# Nanobody substitutions against a NifB/NifX family protein

The target is a NifB/NifX family molybdenum-iron cluster-binding protein from uncultured Cohaesibacter sp.

Target sequence: MKIAISTTGNDLSAPVEPKFGRTPYFLIFDTETNTFELIENTMREATGGAGIKAAETIVKRKAQCVITGDCGPKALHALKRSGIKILSAKDVLVSEAIDLCHSNALIEL

Starting nanobody, numbered sequentially along the chain: DVQLVESGGGLVQPGGSLRLSCAASESIVSTNDMAWYRQGPGEQRELVAVIKVNGIQLYADSVKGRFTISRDNAKNMVYLLMSNLRPEDTAVYYCNRFGREPWGQGTQVTVSS

Backbone model:
């Protein structure tokens, strides 16, 4: 399963970014291989639809789950319509969010 | 103070293998997530592999299937077994408590024909 995690930094030790559409990076974590890839969110400064464009990026990367601090209603609807689960993680590092996800400790949005 | 000493680097041909070692001055390996980072010329330091306290191993996609992180808690050692090395793996490699100070001096790996 591929999980997309919004983050402010460039590796697993960075914090989860609270704002899904404006996050500087997405970290794509593959739970089957325990591998990760960092993706810059080039659409984060779009004048409109940043959340929708971020959701399109997640769909293209075939993630089945998103971990973020918060998610605007349009992006949330787009992700859910694509069959993508959205989990909330606040005030944690990316690595901690992955651990919480493995233990089913995150709240679904 | 924690000290981290990396060793095992060197010059290898593409397709070659190396095993990096990291000695910690205190008993920190069993109680911390430990990581290998690397920094190529003119590049930012990037995370390569993590071994978590619970034993789960995580890897950058760029080294998938080629690198293996391991540890020896009794010896307070962390290892990185690198195989099928490519020129783009050329970097200084650092062992670390998952991005926390202090950093060691690193060990140079050069992959060149």
């Amino acid at each position: 399963m591929k999980i997309a995690i919004s983050t402010t930094g460039n590796d697993l030790s960075a914090p989860v970014e609270p704002k899904f559409g404006r996050t500087p990076y997405f970290l794509i974590f593959d739970t089957e291989t325990n591998t990760f890839e960092l993706i810059e969110n080039t659409m984060r400064e779009a004048t409109g639809g940043a959340g929708i464009k971020a959701a399109e990026t997640i769909v293209k990367r075939k993630a089945q789950c998103v971990i973020t601090g918060d998610c605007g209603p349009k992006a949330l609807h787009a992700l859910k319509r694509s069959g993508i689960k959205i989990l909330s993680a606040k005030d944690v590092l990316v690595s901690e969010a992955i651990d919480l996800c493995h233990s089913n400790a995150l709240i679904e949005l | 103070d924690v000290q981290l000493v990396e060793s095992g680097g060197g010059l290898v041909q593409p397709g070659g293998s190396l095993r990096l070692s990291c000695a910690a001055s205190e008993s920190i390996v069993s109680t911390n997530d430990m990581a290998w980072y690397r920094q190529g010329p003119g590049e930012q330091r990037e995370l390569v592999a993590v071994i978590k306290v619970n034993g789960i191993q995580l890897y950058a996609d760029s080294v998938k299937g080629r690198f293996t992180i391991s540890r020896d808690n009794a010896k307070n050692m962390v290892y990185l077994l690198m195989s099928n090395l490519r020129p783009e793996d050329t970097a200084v490699y650092y062992c670390n408590r998952f991005g926390r100070e202090p950093w060691g001096q690193g060990t140079q790996v050069t992959v060149s024909s």

All structures and changes in binding described here come from computation, and none has been measured.

## CDR2 and the target's strands and helix

The first mutant carries L58F in the nanobody's CDR2. In the starting design, which serves as the parent, L58 rests against the target's loop residue L12 and strand residues F29 and N34. The substitution is predicted to impair binding. The mutant cannot be placed on the target with confidence, so its contacts are unknown. Phenylalanine keeps the site hydrophobic, but its rigid ring may fit poorly in the space that leucine occupies.

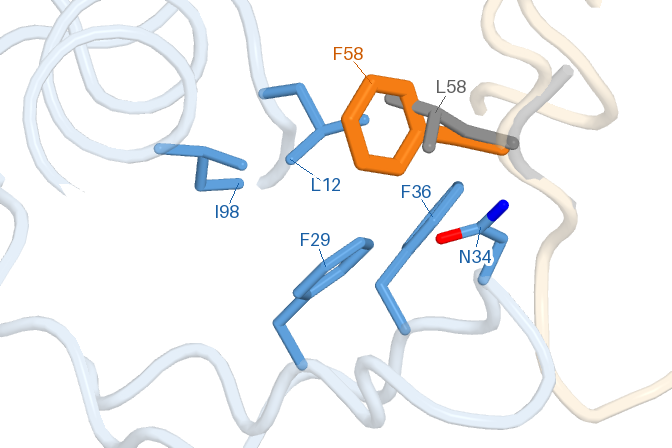
L58F is overlaid on the parent's pose near target L12, F29, N34, F36 and I98, with the old side chain in gray, the new one in orange and target residues in blue. Only one of the repeated predictions is pictured each time, with dashes for its possible hydrogen bonds; a bond that most other predictions lack is treated as absent in the text.

L58N puts a polar amide of similar size where leucine meets target L12, F29 and N34. Computed binding goes down, and no reliable pose emerges. An amide gives up hydrogen bonds to water when it is buried, and this largely nonpolar patch probably offers little in return.

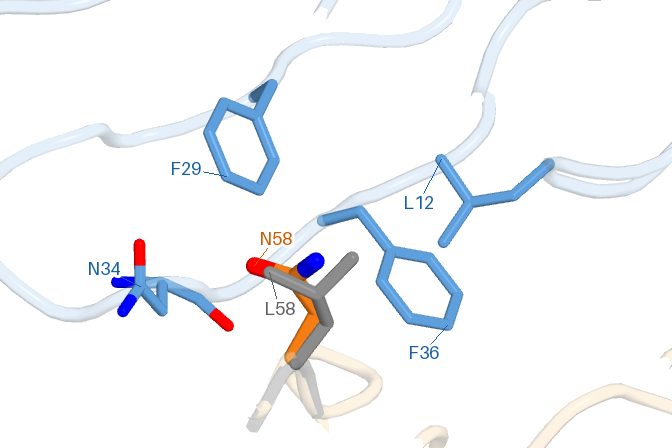
L58N is overlaid on the parent's pose beside target L12, F29, N34 and F36.

L58Q replaces the same leucine with a longer, more flexible amide. It is predicted to destabilize the complex. The binding mode is again uncertain, and the extra reach apparently does not offset the cost of a polar group near target L12 and F29.

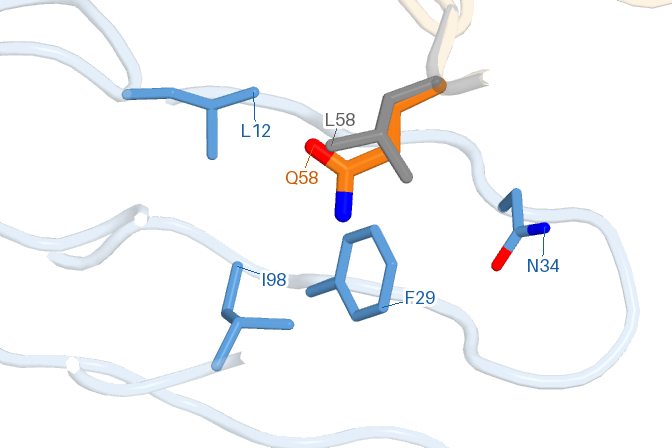
L58Q is shown on the parent's pose with target L12, F29, N34 and I98.

The neighboring CDR2 residue, Y59, forms backbone-to-backbone hydrogen bonds with target N34 and F36. Y59N is predicted to be tolerated, and the parent is retained. Asparagine makes the same bonds, which suggests that this pairing with the target's strand does not require an aromatic ring.

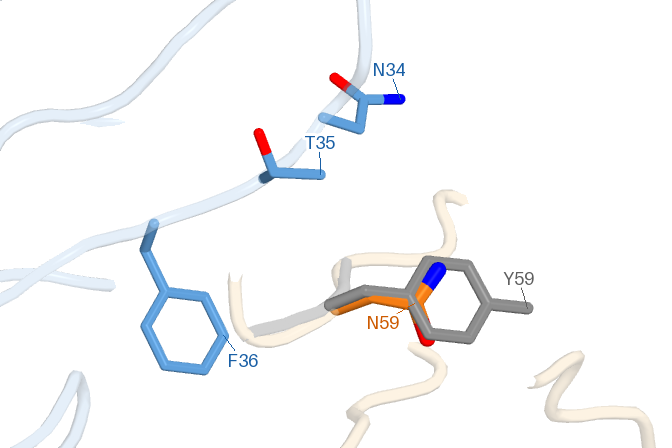
Y59N is shown beside target N34, T35 and F36.

V50D introduces a negative charge at a CDR2 position where valine only grazes target L12. Computed binding falls. The mutant has no dependable pose, possibly because a carboxylate is costly to shield from water beside a leucine. Even a residue with little direct contact may therefore be restricted in its chemistry.

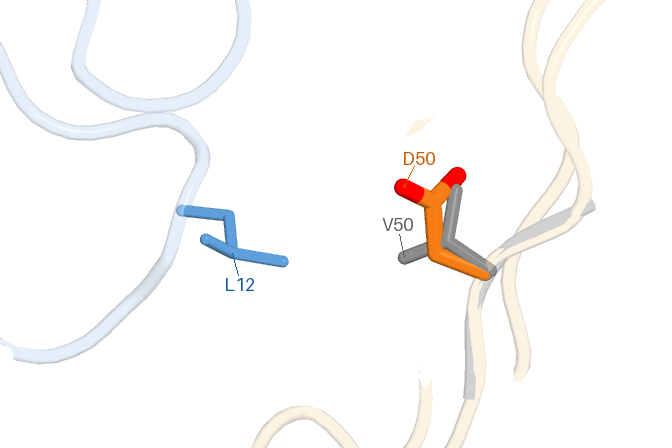
V50D is overlaid on the parent's pose next to target L12.

L58S exchanges the leucine that touches target L12, F29 and N34 for a small residue bearing a hydroxyl. The substitution is predicted to be damaging, and the complex cannot be modelled with confidence. Serine is both shorter and more polar, so it probably supplies little of the hydrophobic contact that leucine makes.

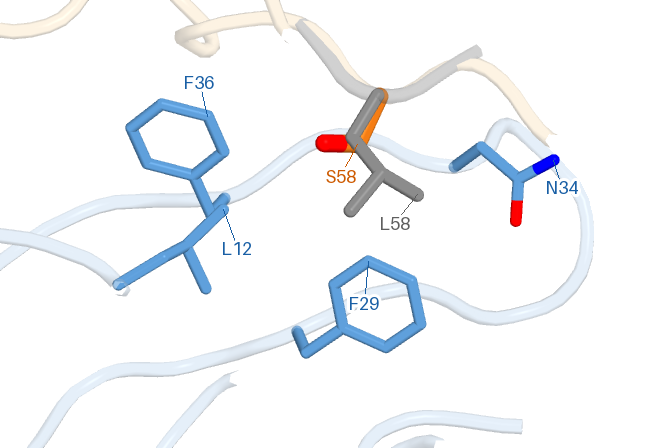
L58S is shown on the parent's pose among target L12, F29, N34 and F36.

L58V shortens that leucine by one carbon while keeping it branched and nonpolar. Computed binding is essentially unchanged, and the parent stays in place. Valine still meets target L12 and N34 but no longer reaches F29. It seems to retain enough nonpolar surface to support this pose.

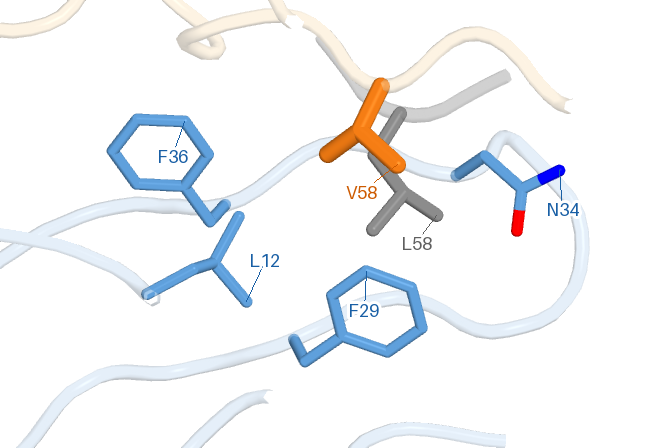
L58V is shown with target L12, F29, N34 and F36.

K52H alters a CDR2 lysine that forms a salt bridge with D99 on the target's helix. It is predicted to impair binding. No trustworthy pose is obtained, but histidine is shorter than lysine and mostly uncharged at neutral pH, so loss of the salt bridge is a plausible cause.

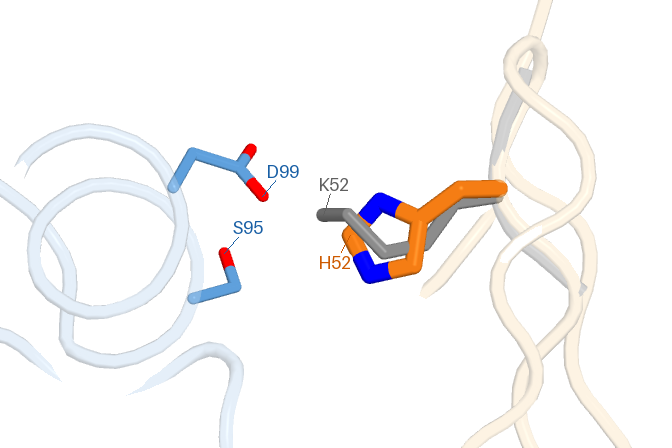
K52H is overlaid on the parent's pose near target S95 and D99.

L58A trims the side chain facing target L12, F29 and N34 to a methyl group. The complex is predicted to be destabilized, and the nanobody's placement becomes uncertain. Set beside the valine mutant, this suggests that the position needs some bulk as well as nonpolar character.

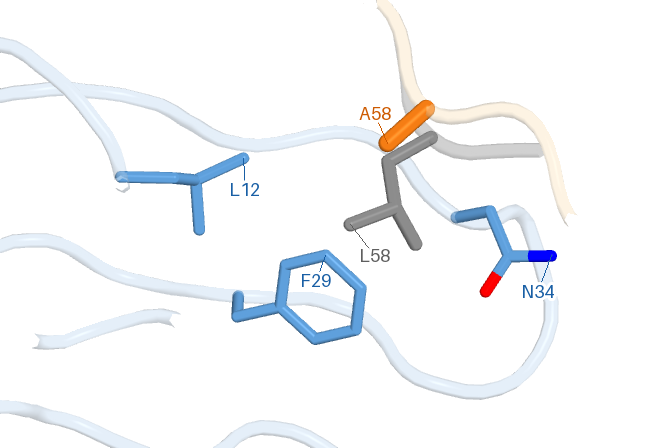
L58A is shown with target L12, F29 and N34.

## CDR3 and the target's N10–S13 loop

F98T replaces a CDR3 phenylalanine that lies against target L12 and S13 in the loop and S95 in the helix. The substitution is predicted to improve binding greatly, and this mutant becomes the parent. The nanobody's T98 forms backbone-to-backbone hydrogen bonds with target L12 and S13, along with further hydrogen bonding to S13. Its framework also engages target N10: Y37 touches that residue and bonds to its backbone, while R45 makes a hydrogen bond involving backbone. Contacts are lost between nanobody L47 and target D11, L58 and target L12, and K64 and target T33. Removing the ring probably lets CDR3 draw close enough to pair with the loop's main chain, where a small hydroxyl-bearing residue suits the neighboring serine.

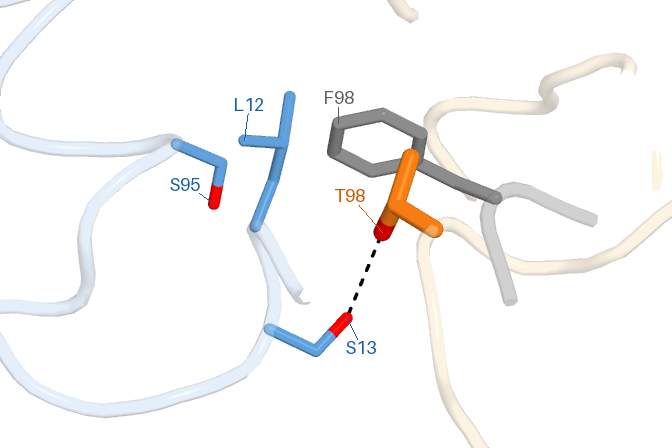
F98T is shown beside target L12, S13 and S95.

R97K changes the adjacent CDR3 arginine, which in the new parent has a backbone-mediated hydrogen bond with target S13. Computed binding goes down. Lysine makes no persistent contact with the target, and T98 loses its main-chain pairing with S13. Because both residues are positive, the difference more likely lies in arginine's length or its guanidinium group, which may help to hold this segment in position.

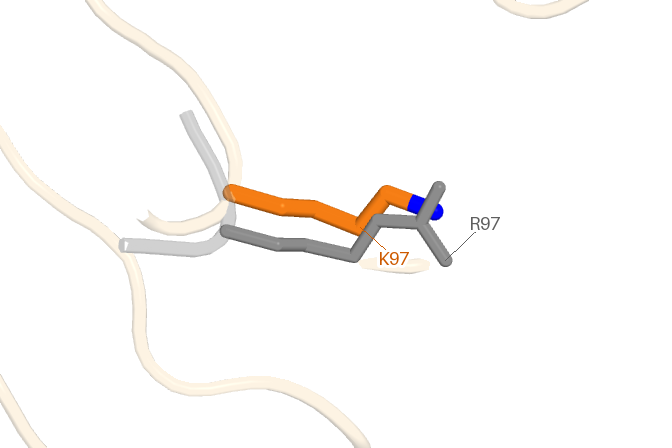
R97K is shown with no target residue close enough to be drawn.

G99A adds a methyl group to a CDR3 glycine that only brushes target D11 and S13. It is predicted to be severely damaging. Alanine presses against D11, and new contacts join nanobody V50 to target L12 and K64 to target T33. However, Y37 and L47 lose their hold on target N10, including the hydrogen bond from Y37. The methyl may crowd the loop, or CDR3 may need a backbone conformation that glycine adopts more easily.

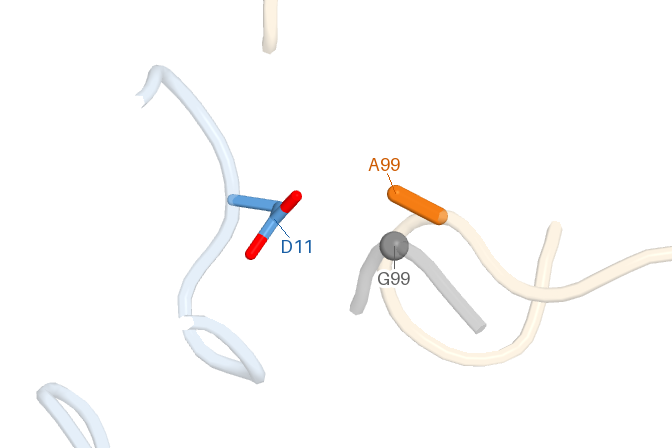
G99A is shown next to target D11.

T98P substitutes proline for the threonine that hydrogen bonds to target L12 and S13. This is predicted to destabilize the complex. Proline makes only glancing contact with target D11 and S13. Nanobody Y37 moves from target N10 to touch and hydrogen bond with D11, L47 also leaves N10, and V50 meets target L12. Proline has neither a backbone NH nor a hydroxyl, which probably explains why the threonine's hydrogen bonds disappear.

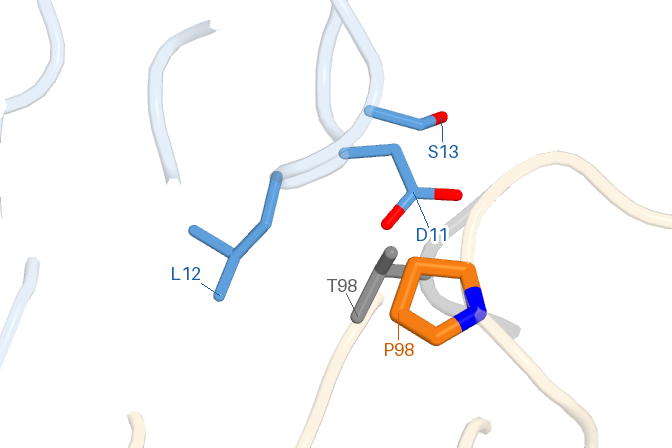
T98P is shown with target D11, L12 and S13.

## CDR2 positions 58 and 59

Y59A, made in the parent carrying F98T, removes the ring of the tyrosine whose backbone pairs with target N34 and F36. Computed binding declines. The pairing survives, but nanobody L47 loses contact with target N10, and K64 trades its hydrogen bond to the backbone of target T33 for simple contact with that residue. The side chain may influence the interface indirectly, although the contacts do not show how.

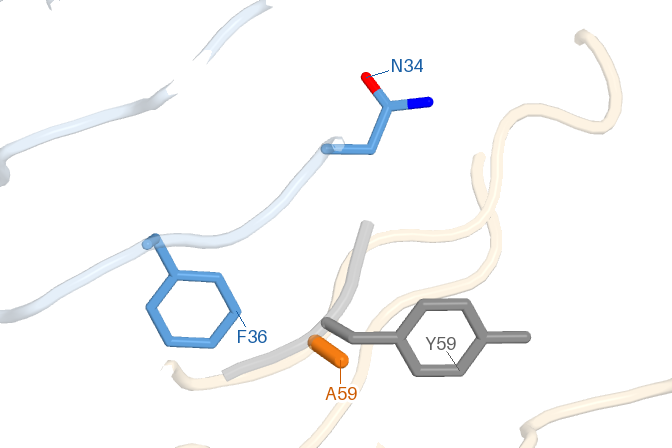
Y59A is shown beside target N34 and F36.

L58I moves the branch point of the leucine, which in this parent touches target F29, N34 and F36 on the strands and I98 on the helix. The substitution is predicted to impair binding severely, and it yields no credible pose. Size and hydrophobicity are conserved, so shape is the likely cause. Branching near the backbone is not a full explanation, since valine shares it and is tolerated in the starting design. Isoleucine's extra carbon or the altered surroundings after F98T may account for the difference.

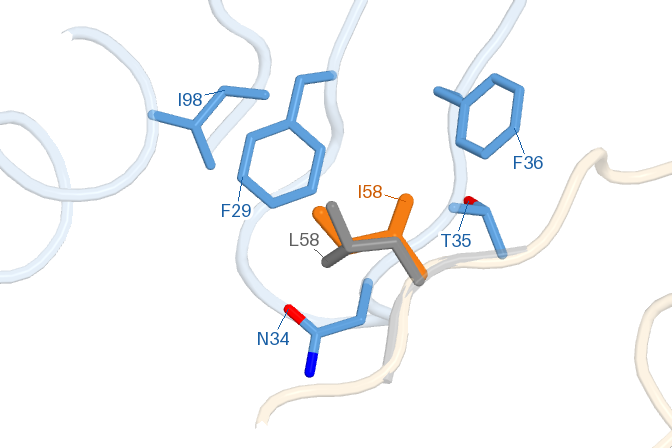
L58I is overlaid on the parent's pose near target F29, N34, T35, F36 and I98.

Y59I places a branched aliphatic side chain on the backbone that bonds to target N34 and F36. It is predicted to be advantageous, and the mutant becomes the parent. The main-chain pairing persists, while nanobody K64 loses its hydrogen bond to the backbone of target T33. No new contact explains the gain. Isoleucine favors extended backbones and may steady the pairing, but this can be only part of the story, because asparagine lacks that preference and is tolerated in the starting design.

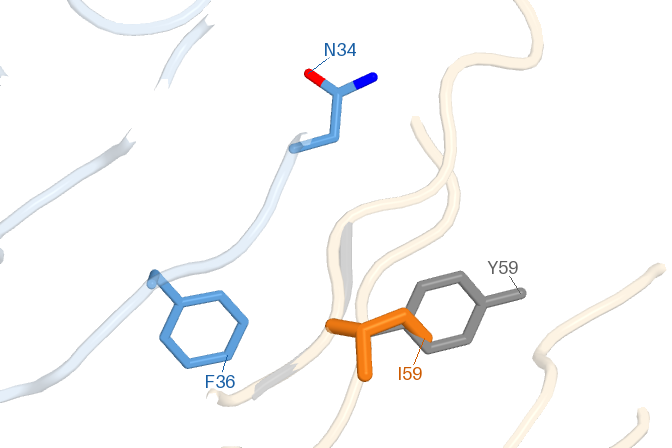
Y59I is shown with target N34 and F36.

L58M, added to F98T and Y59I, puts an unbranched nonpolar chain where leucine meets target F29, N34, F36 and I98. Computed binding goes up, and the substitution is carried forward. Methionine keeps contact with target F29, F36 and I98 but gives up N34. Elsewhere in CDR2, N54 gains a hydrogen bond to target D99 and I56 comes to rest against target F29. The flexible chain probably adapts to the hydrophobic patch and allows its neighbors to settle closer.

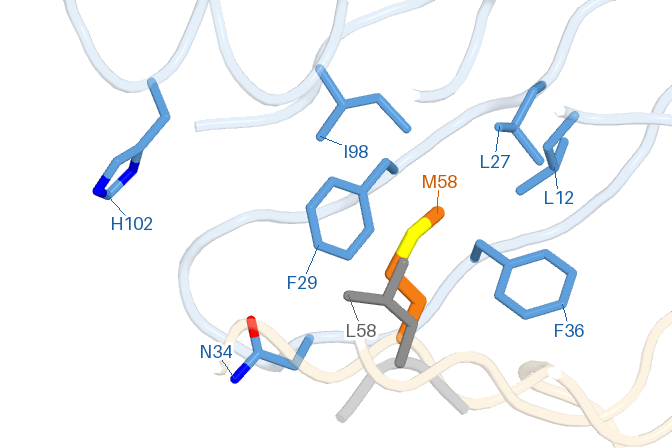
L58M is shown among target L12, L27, F29, N34, F36, I98 and H102.

## The complex as a whole

The best design combines L58M, Y59I and F98T. It is predicted to bind far better than the starting nanobody, and its interface is modelled with confidence.

Final sequence: DVQLVESGGGLVQPGGSLRLSCAASESIVSTNDMAWYRQGPGEQRELVAVIKVNGIQMIADSVKGRFTISRDNAKNMVYLLMSNLRPEDTAVYYCNRTGREPWGQGTQVTVSS

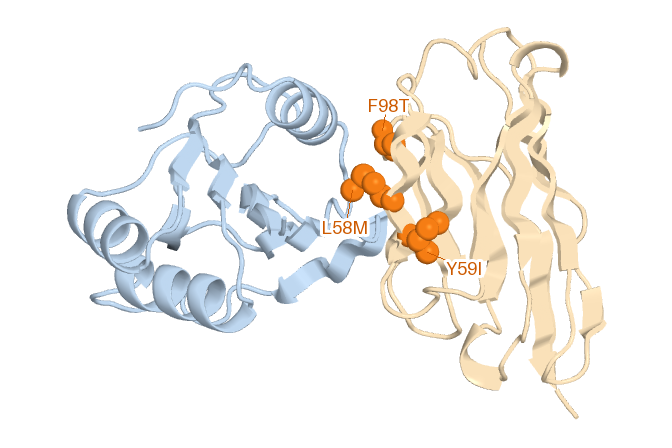
The whole final complex is shown with the target in pale blue, the nanobody in pale orange and the side chains that differ from the start as orange spheres.

## What the target wants from a binder

At the target's N10–S13 loop, the predictions favor close hydrogen bonding over aromatic bulk. Nanobody T98 pairs with the loop's backbone, flanked by R97 and G99, while framework Y37 and R45 hold target N10. Phenylalanine or proline at nanobody position 98, lysine at 97 and even alanine at 99 all give weaker computed binding.

The hydrophobic patch formed by target F29, F36 and I98 favors a medium-sized nonpolar side chain at nanobody position 58, with methionine the best of those tried. Polar residues, alanine, phenylalanine and isoleucine are disfavored there. Along the target's N34–F36 strand, nanobody positions 59 and 61 supply backbone hydrogen bonds, and isoleucine is preferred at 59 while alanine is not.

On the helix, target D99 is met by a salt bridge from nanobody K52 and a hydrogen bond from N54. The predictions favor keeping that lysine over histidine, and keeping a negative charge out of nanobody position 50, near target L12.